User: The target is a bacterial DUF952 domain-containing protein.

Target sequence: MILHITTHKEWEKAQAEGAYMAPSLKKEGFIHCSTSEQAIDTANHIFKGQHGLAILCIDETRLTSKLIYEKPISVGQHKPSNDKLFPHIYGAINLAAVIKVVDFPANEEGFFVLPQEIIL

Starting nanobody, numbered sequentially along the chain: QVQLQESGGGLVQAGGSLRLSCKASGITSPFNVMTWYRQAPGKERELVALINILGYTHTVDSVKGRFTISRDNVQNTVYLEMNNLKPEDTAVYYCNALSAERVKYYWGQGTQVTVSS

A model of the two together, with the target as the first chain:
């Protein structure tokens, strides 16, 4: 299972359109995903202080688009914790591959912790 | 009106080379991901190679080092250079393209590649 952090609005749009197409798919040609071990570092670096977030829990065996585990593009000021490979989806996420959608609020300090629904 | 047209297939001897092209028409923006698939008789369609809008490529292990995907955004064309062809590469080759803006995948009609021993 891999995770994708998005907004409830983007997820609602995907349900209306019949597939999920993250903004990164348009700009970069793939969708950024994380393992459960990677997701919190990603959230606290990229999404800190944001509201209306959700996690898409994705069953890799149901994906119709190519999934590649690869090193991130090294950019600018933030270098992920990172001899580790990250899951990238080279195409849309078909809705059948999304097995759970979990609300992802920041805590009172504006940081994220992994939701209990994902840990179990 | 978006159409993909493959060309460059044909009959070639083992060890030979072919260059497939997939030209797109009716588009207003570059495709976000373009993929070559192939399907041999009696087999499932399989991914061969892909290229995304940033120029990142992936090629499956069975053809790595022999096949190279590239794209020309001015001509709206994706290419598959196939070298050191083997009888096992015999298939119909299909071009596939994703438009994230239109939320749609497009398919070509395919081009036959036949590799004789």

Every effect on binding described here comes from structure prediction, with neither structures nor outcomes measured in a laboratory.

In the nanobody, CDR2 Leu54 touches the target's Glu28, and CDR3 Ala100 touches target Leu25 and Lys26. What does Leu54→Trp/Ala100→Ile do to complex formation?

Model: Complex formation is predicted to be strongly disfavoured, with no reliable binding pose. Both side chains grow and may crowd the target, but neither can be blamed alone.

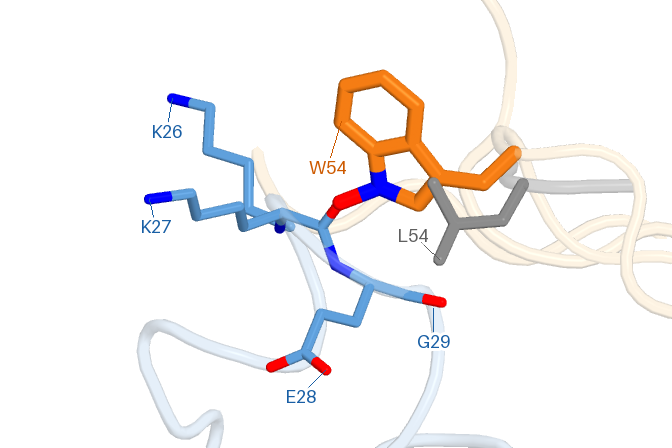
Leu54→Trp beside target Lys26 to Gly29, with the old side chain gray, the new one orange and the target's residues blue. Dashes in these pictures mark polar contacts in a single prediction; the text follows the consensus of the predictions, so the two can differ.

User: CDR2 Asn52 hydrogen-bonds to the target's Glu28 backbone and touches its Gly29 and Tyr90. Should Asn52→Trp/Ala100→Met be considered a gain-of-binding variant?

Model: No, it loses a great deal of predicted binding and finds no convincing placement. Tryptophan probably fits poorly where a small polar group meets backbone, though the methionine may contribute.

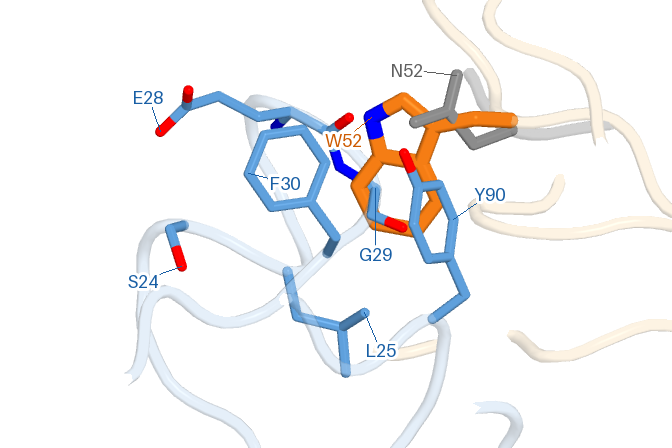
Asn52→Trp overlaid on the parent's pose, near target Glu28, Gly29 and Tyr90.

User: CDR1 Asn32 hydrogen-bonds to the backbone of target Leu25 and Lys26, while CDR3 Val103 touches target Glu17 and Met21. Is Asn32→Ser/Val103→Pro better, worse or the same?

Model: Better, by prediction, so it becomes the parent, the design that further mutations build on. Ser32 keeps the bond to Leu25, and Pro103 adds target Ala19 to valine's contacts. Binder Glu101 gains a salt bridge with target Lys26, while binder Val33 leaves target Gly29. Proline may stiffen CDR3 helpfully, but the two mutations' contributions cannot be separated.

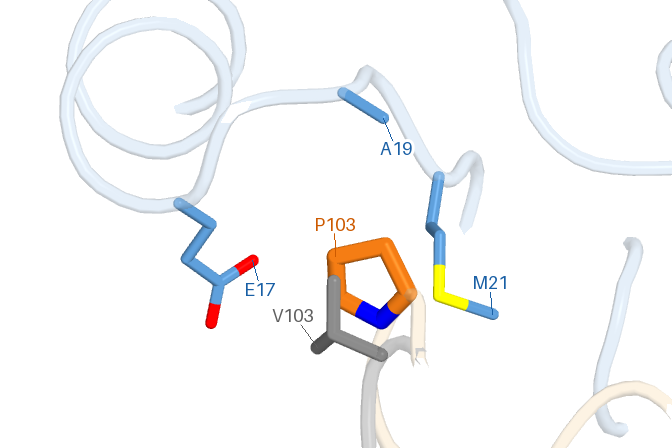
Val103→Pro with target Glu17, Ala19 and Met21.

User: CDR2 His58 lies against target Lys66 and Ile68. How does His58→Phe stack up against the parent?

Model: Roughly level in predicted binding, so His58 stays. Phenylalanine touches the same residues, suggesting that a flat ring serves here with or without polar atoms.

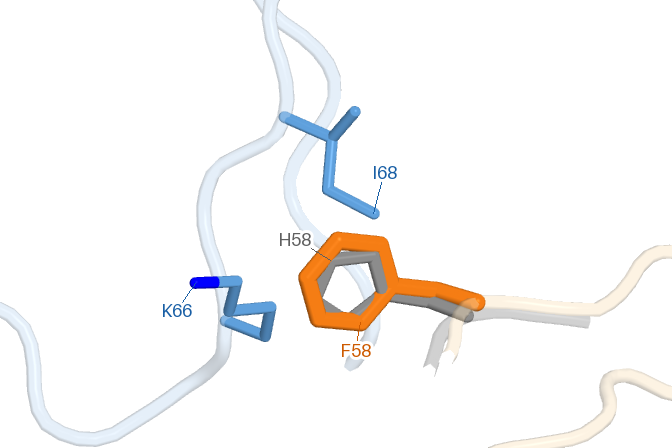
His58→Phe with target Lys66 and Ile68.

User: Binder Ser32 bonds to the target's Leu25 backbone, and Pro103 meets target Glu17, Ala19 and Met21. What is the outcome of Ser32→Asn/Pro103→Leu for complex formation?

Model: It is predicted to be heavily disfavoured, and the binding pose becomes uncertain. The starting design accommodates Asn32, so suspicion falls on the bulkier, more flexible Leu103, although this variant does not isolate it.

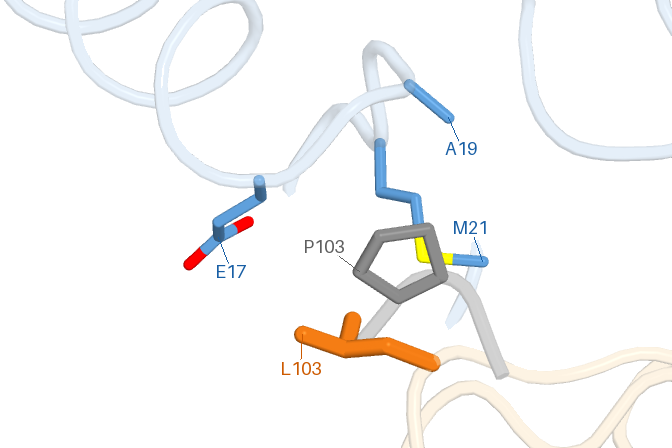
Pro103→Leu with target Glu17, Ala19 and Met21.

User: Binder Leu54 still rests against target Glu28. Does Leu54→Asn count as a gain of binding?

Model: Yes, it gains predicted binding and is the new parent. Asn54 keeps the Glu28 contact and hydrogen-bonds to the target's Lys27 backbone. Binder Tyr56 also gains a hydrogen bond to target Glu70 and contact with Tyr90. An amide probably suits this charged helical stretch better than a greasy side chain does.

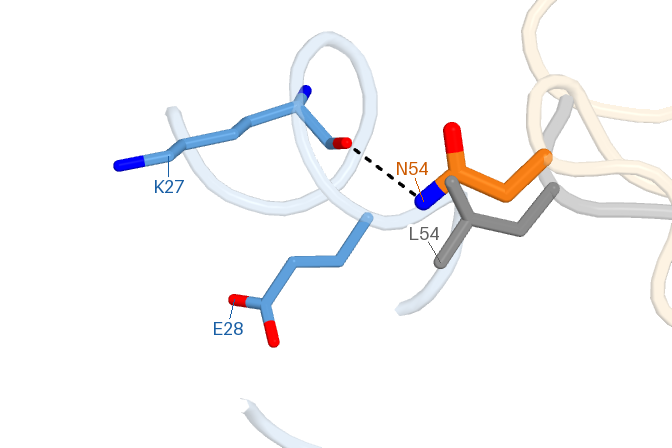
Leu54→Asn with target Lys27 and Glu28.

User: Starting from CDR2 Tyr56, with its links to target Glu70 and Tyr90, is Tyr56→Arg better, worse or the same?

Model: Better in the prediction, and it is carried forward. Arg56 forms a salt bridge with Glu70 and lies along target Ile73, while binder Ser32 regains its backbone bond to target Leu25, which had lapsed. Pairing opposite charges likely offers more than tyrosine's neutral hydrogen bond.

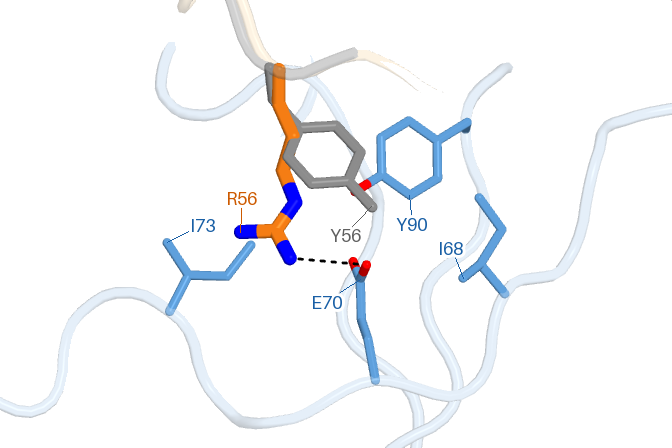
Tyr56→Arg with target Ile68, Glu70, Ile73 and Tyr90.

User: Binder Asn52 now bonds to the backbone of target Glu28 and Gly29 and touches Gly29 and Tyr90. How does Asn52→Thr compare with the parent?

Model: Predicted binding is about level, so Asn52 remains. Threonine keeps the Glu28 bond and the side-by-side contacts but drops the bond to Gly29. Among nearby shifts, binder Asn54 loses its bond to target Lys27 and binder Ile53 gains contact with target Glu28. Another small polar residue seems able to fill the role.

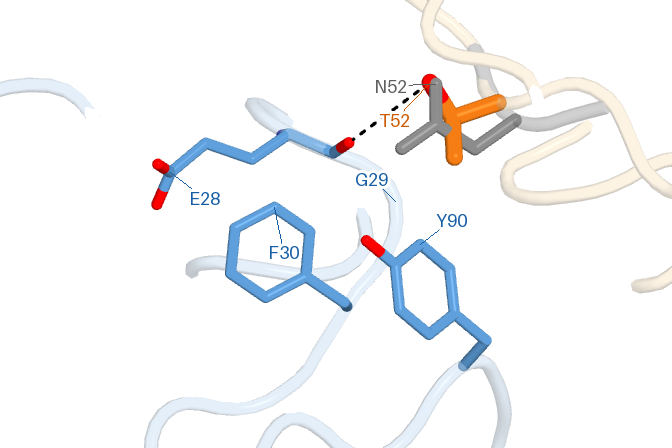
Asn52→Thr with target Glu28, Gly29, Phe30 and Tyr90.

User: CDR3 Leu98 sits against target Met21 and Gly91. How does Leu98→Gln affect complex formation?

Model: The complex is predicted to be much less favoured. Gln98 keeps Gly91 but loses Met21, and the backbone bonds from binder Ser32 to target Leu25 and binder Tyr105 to target Ala92 disappear. A polar amide is probably a poor partner for methionine's nonpolar surface.

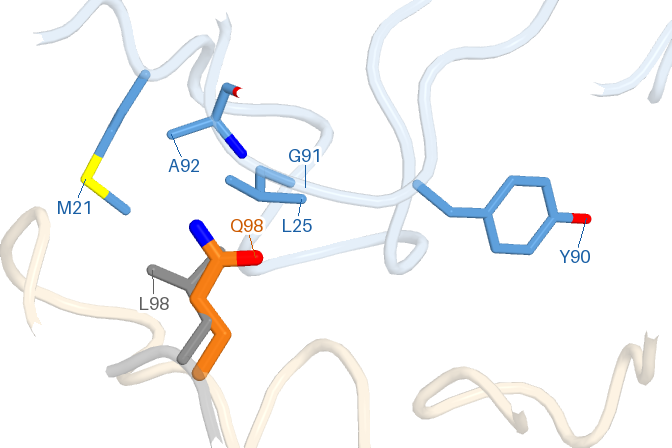
Leu98→Gln with target Met21, Leu25, Tyr90, Gly91 and Ala92.

User: CDR1 Val33 touches target Tyr90. Is Val33→Ser a gain-of-binding variant?

Model: No, predicted binding drops sharply, and no dependable pose emerges. Serine is smaller and polar, so it likely removes useful hydrophobic contact with the tyrosine ring.

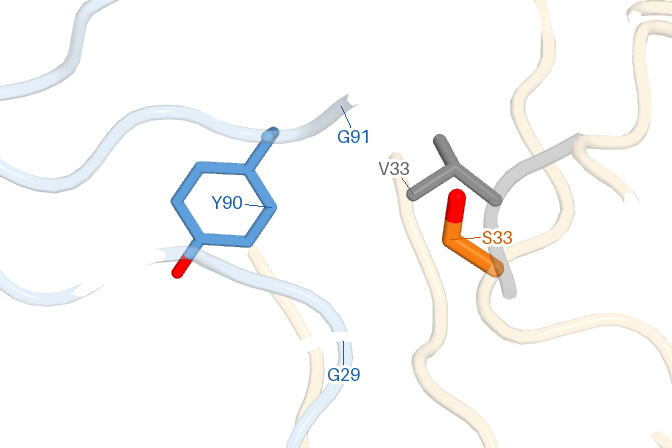
Val33→Ser with target Gly29, Tyr90 and Gly91.

User: CDR2 Leu50 contacts target Lys66 and Tyr90. Is Leu50→Thr better, worse or the same as the parent?

Model: Far worse, as modelled. Thr50 only grazes Tyr90 and misses Lys66, which binder framework residue Leu47 also loses. Threonine seems too short and polar to span the tyrosine ring and the lysine's hydrocarbon stem.

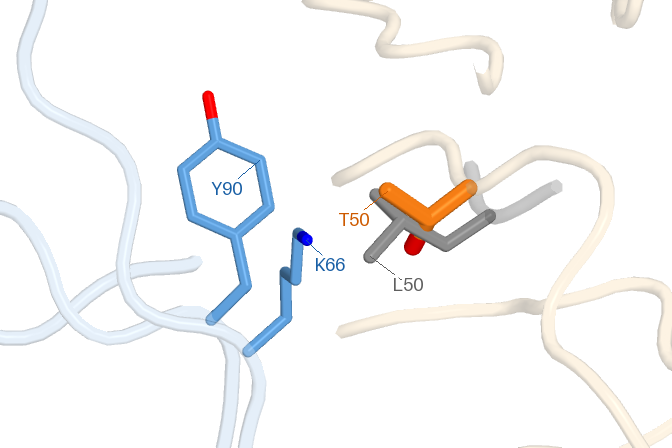
Leu50→Thr with target Lys66 and Tyr90.

User: CDR2 Ile53 and CDR3 Glu101 both touch target Lys26, the glutamate forming a salt bridge with it. How does Ile53→Met/Glu101→Leu stack up?

Model: Far behind the parent in predicted binding. Both new residues still touch Lys26, but the salt bridge is gone, as is binder Ser32's bond to target Leu25. Losing the charge pair is a plausible cause, though a cost from Met53 cannot be excluded.

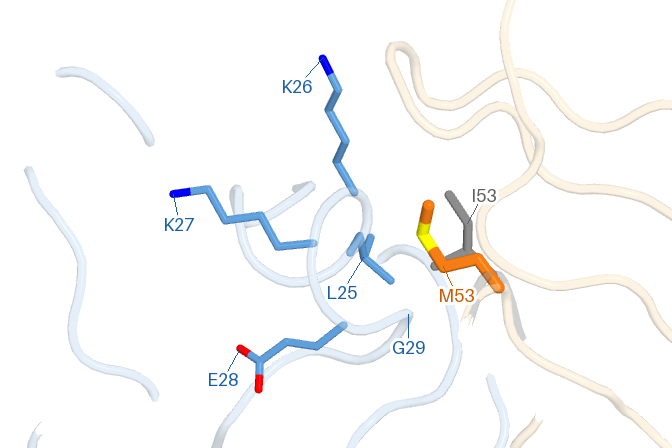
Ile53→Met beside target Leu25 to Gly29.

User: With binder Leu50 against target Lys66 and Tyr90, what does Leu50→His mean for complex formation?

Model: It is predicted to be strongly disfavoured, leaving no trustworthy arrangement of the two proteins. A rigid, polar ring probably cannot reproduce leucine's nonpolar fit.

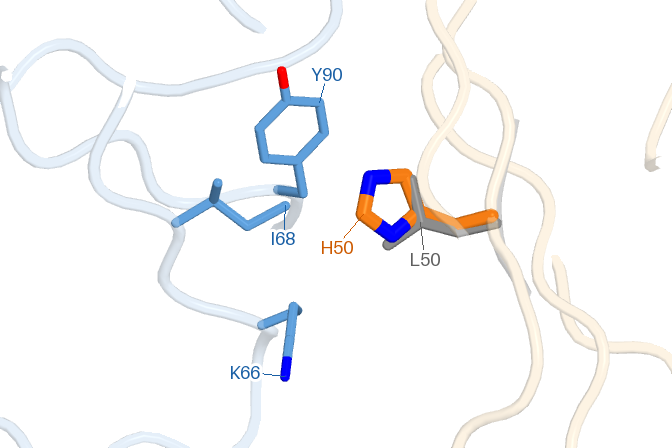
Leu50→His with target Lys66, Ile68 and Tyr90.

User: Binder Arg56 pairs with target Glu70 and touches Ile73, while binder His58 meets target Lys66 and Ile68. Does Arg56→Tyr/His58→Met gain binding?

Model: No, the predicted loss is large. Tyr56 touches target Ile68 and Tyr90 and trades the Glu70 salt bridge for a hydrogen bond. Met58 keeps histidine's contacts, but binder Ser32 loses its bond to target Leu25. The earlier comparison of tyrosine and arginine suggests that the reversion explains some of the drop, while methionine's share is unknown.

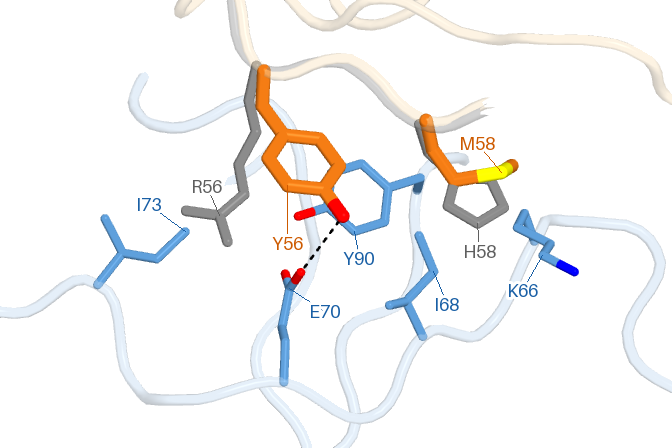
Arg56→Tyr/His58→Met with target Lys66, Ile68, Glu70, Ile73 and Tyr90.

User: CDR3 Tyr105 hydrogen-bonds to target Ser65 and the Ala92 backbone, and binder Leu50 touches target Lys66 and Tyr90. Is Leu50→Tyr/Tyr105→Arg better, worse or the same?

Model: Much worse by prediction, with no credible docking. Tyrosine may be too large at position 50, and arginine may fail to reproduce Tyr105's bonds. Either could be responsible.

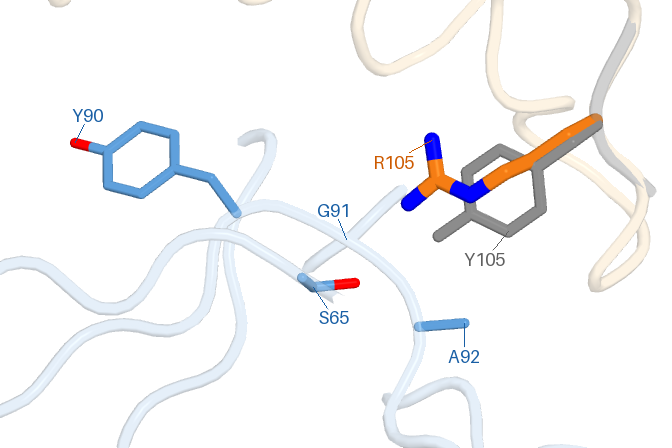
Tyr105→Arg overlaid on the parent's pose, with target Ser65, Tyr90, Gly91 and Ala92.

User: How does Leu50→Ser, at that same binder contact with target Lys66 and Tyr90, compare with the parent?

Model: Well behind it in predicted binding, and the pose is unresolved. Serine likely leaves a gap. Together with threonine and histidine, it suggests that this position needs both leucine's size and its nonpolar character.

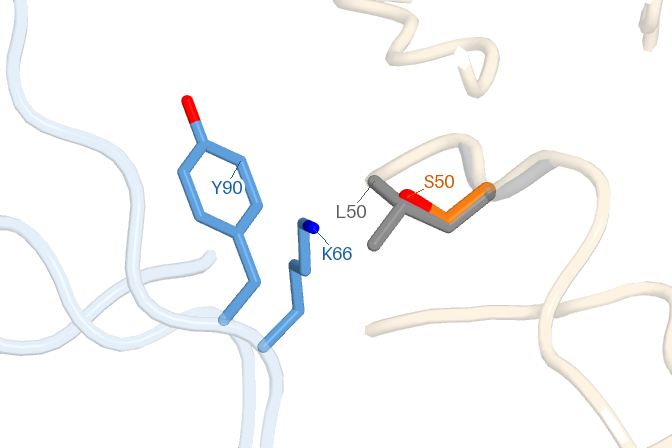
Leu50→Ser overlaid on the parent's pose, with target Lys66 and Tyr90.

User: Which design is best overall?

Model: The one carrying Asn32→Ser/Leu54→Asn/Tyr56→Arg/Val103→Pro. It is predicted to bind far better than the starting nanobody, and its modelled interface is confident.

Final sequence: QVQLQESGGGLVQAGGSLRLSCKASGITSPFSVMTWYRQAPGKERELVALININGRTHTVDSVKGRFTISRDNVQNTVYLEMNNLKPEDTAVYYCNALSAERPKYYWGQGTQVTVSS

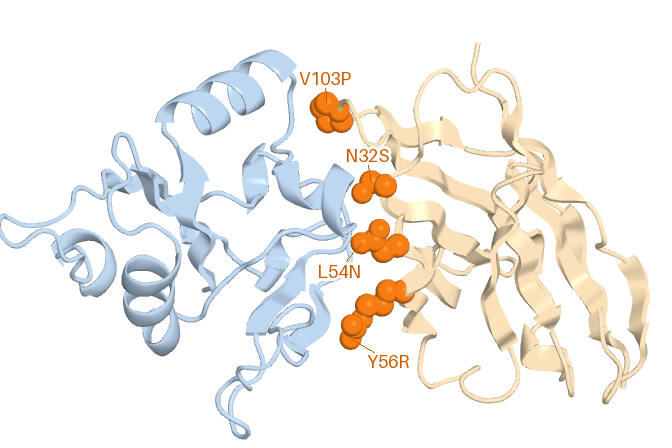
The whole final complex, with the target pale blue, the binder pale orange and side chains that differ from the start as orange spheres.

User: What does this target want from a binder?

Model: The predictions favour hydrophobic side chains at binder positions 33, 50 and 98: valine against target Tyr90, leucine across target Lys66 and Tyr90, and leucine against target Met21 and Gly91. Every polar replacement at these positions is predicted to cost heavily.

Along the target's Leu25 to Gly29, they favour small polar residues that bond to backbone: asparagine at binder position 54, asparagine or threonine at 52, and probably serine at 32. They also favour complementary charges, clearly for binder Arg56 with target Glu70 and more tentatively for binder Glu101 with target Lys26.

Binder position 58 accepts histidine or phenylalanine. Pro103 and Tyr105 look worth keeping, although neither is changed alone. The predictions argue against giving up the salt bridges and, on evidence from paired mutations only, against adding bulk at binder positions 52, 54, 100 and 103.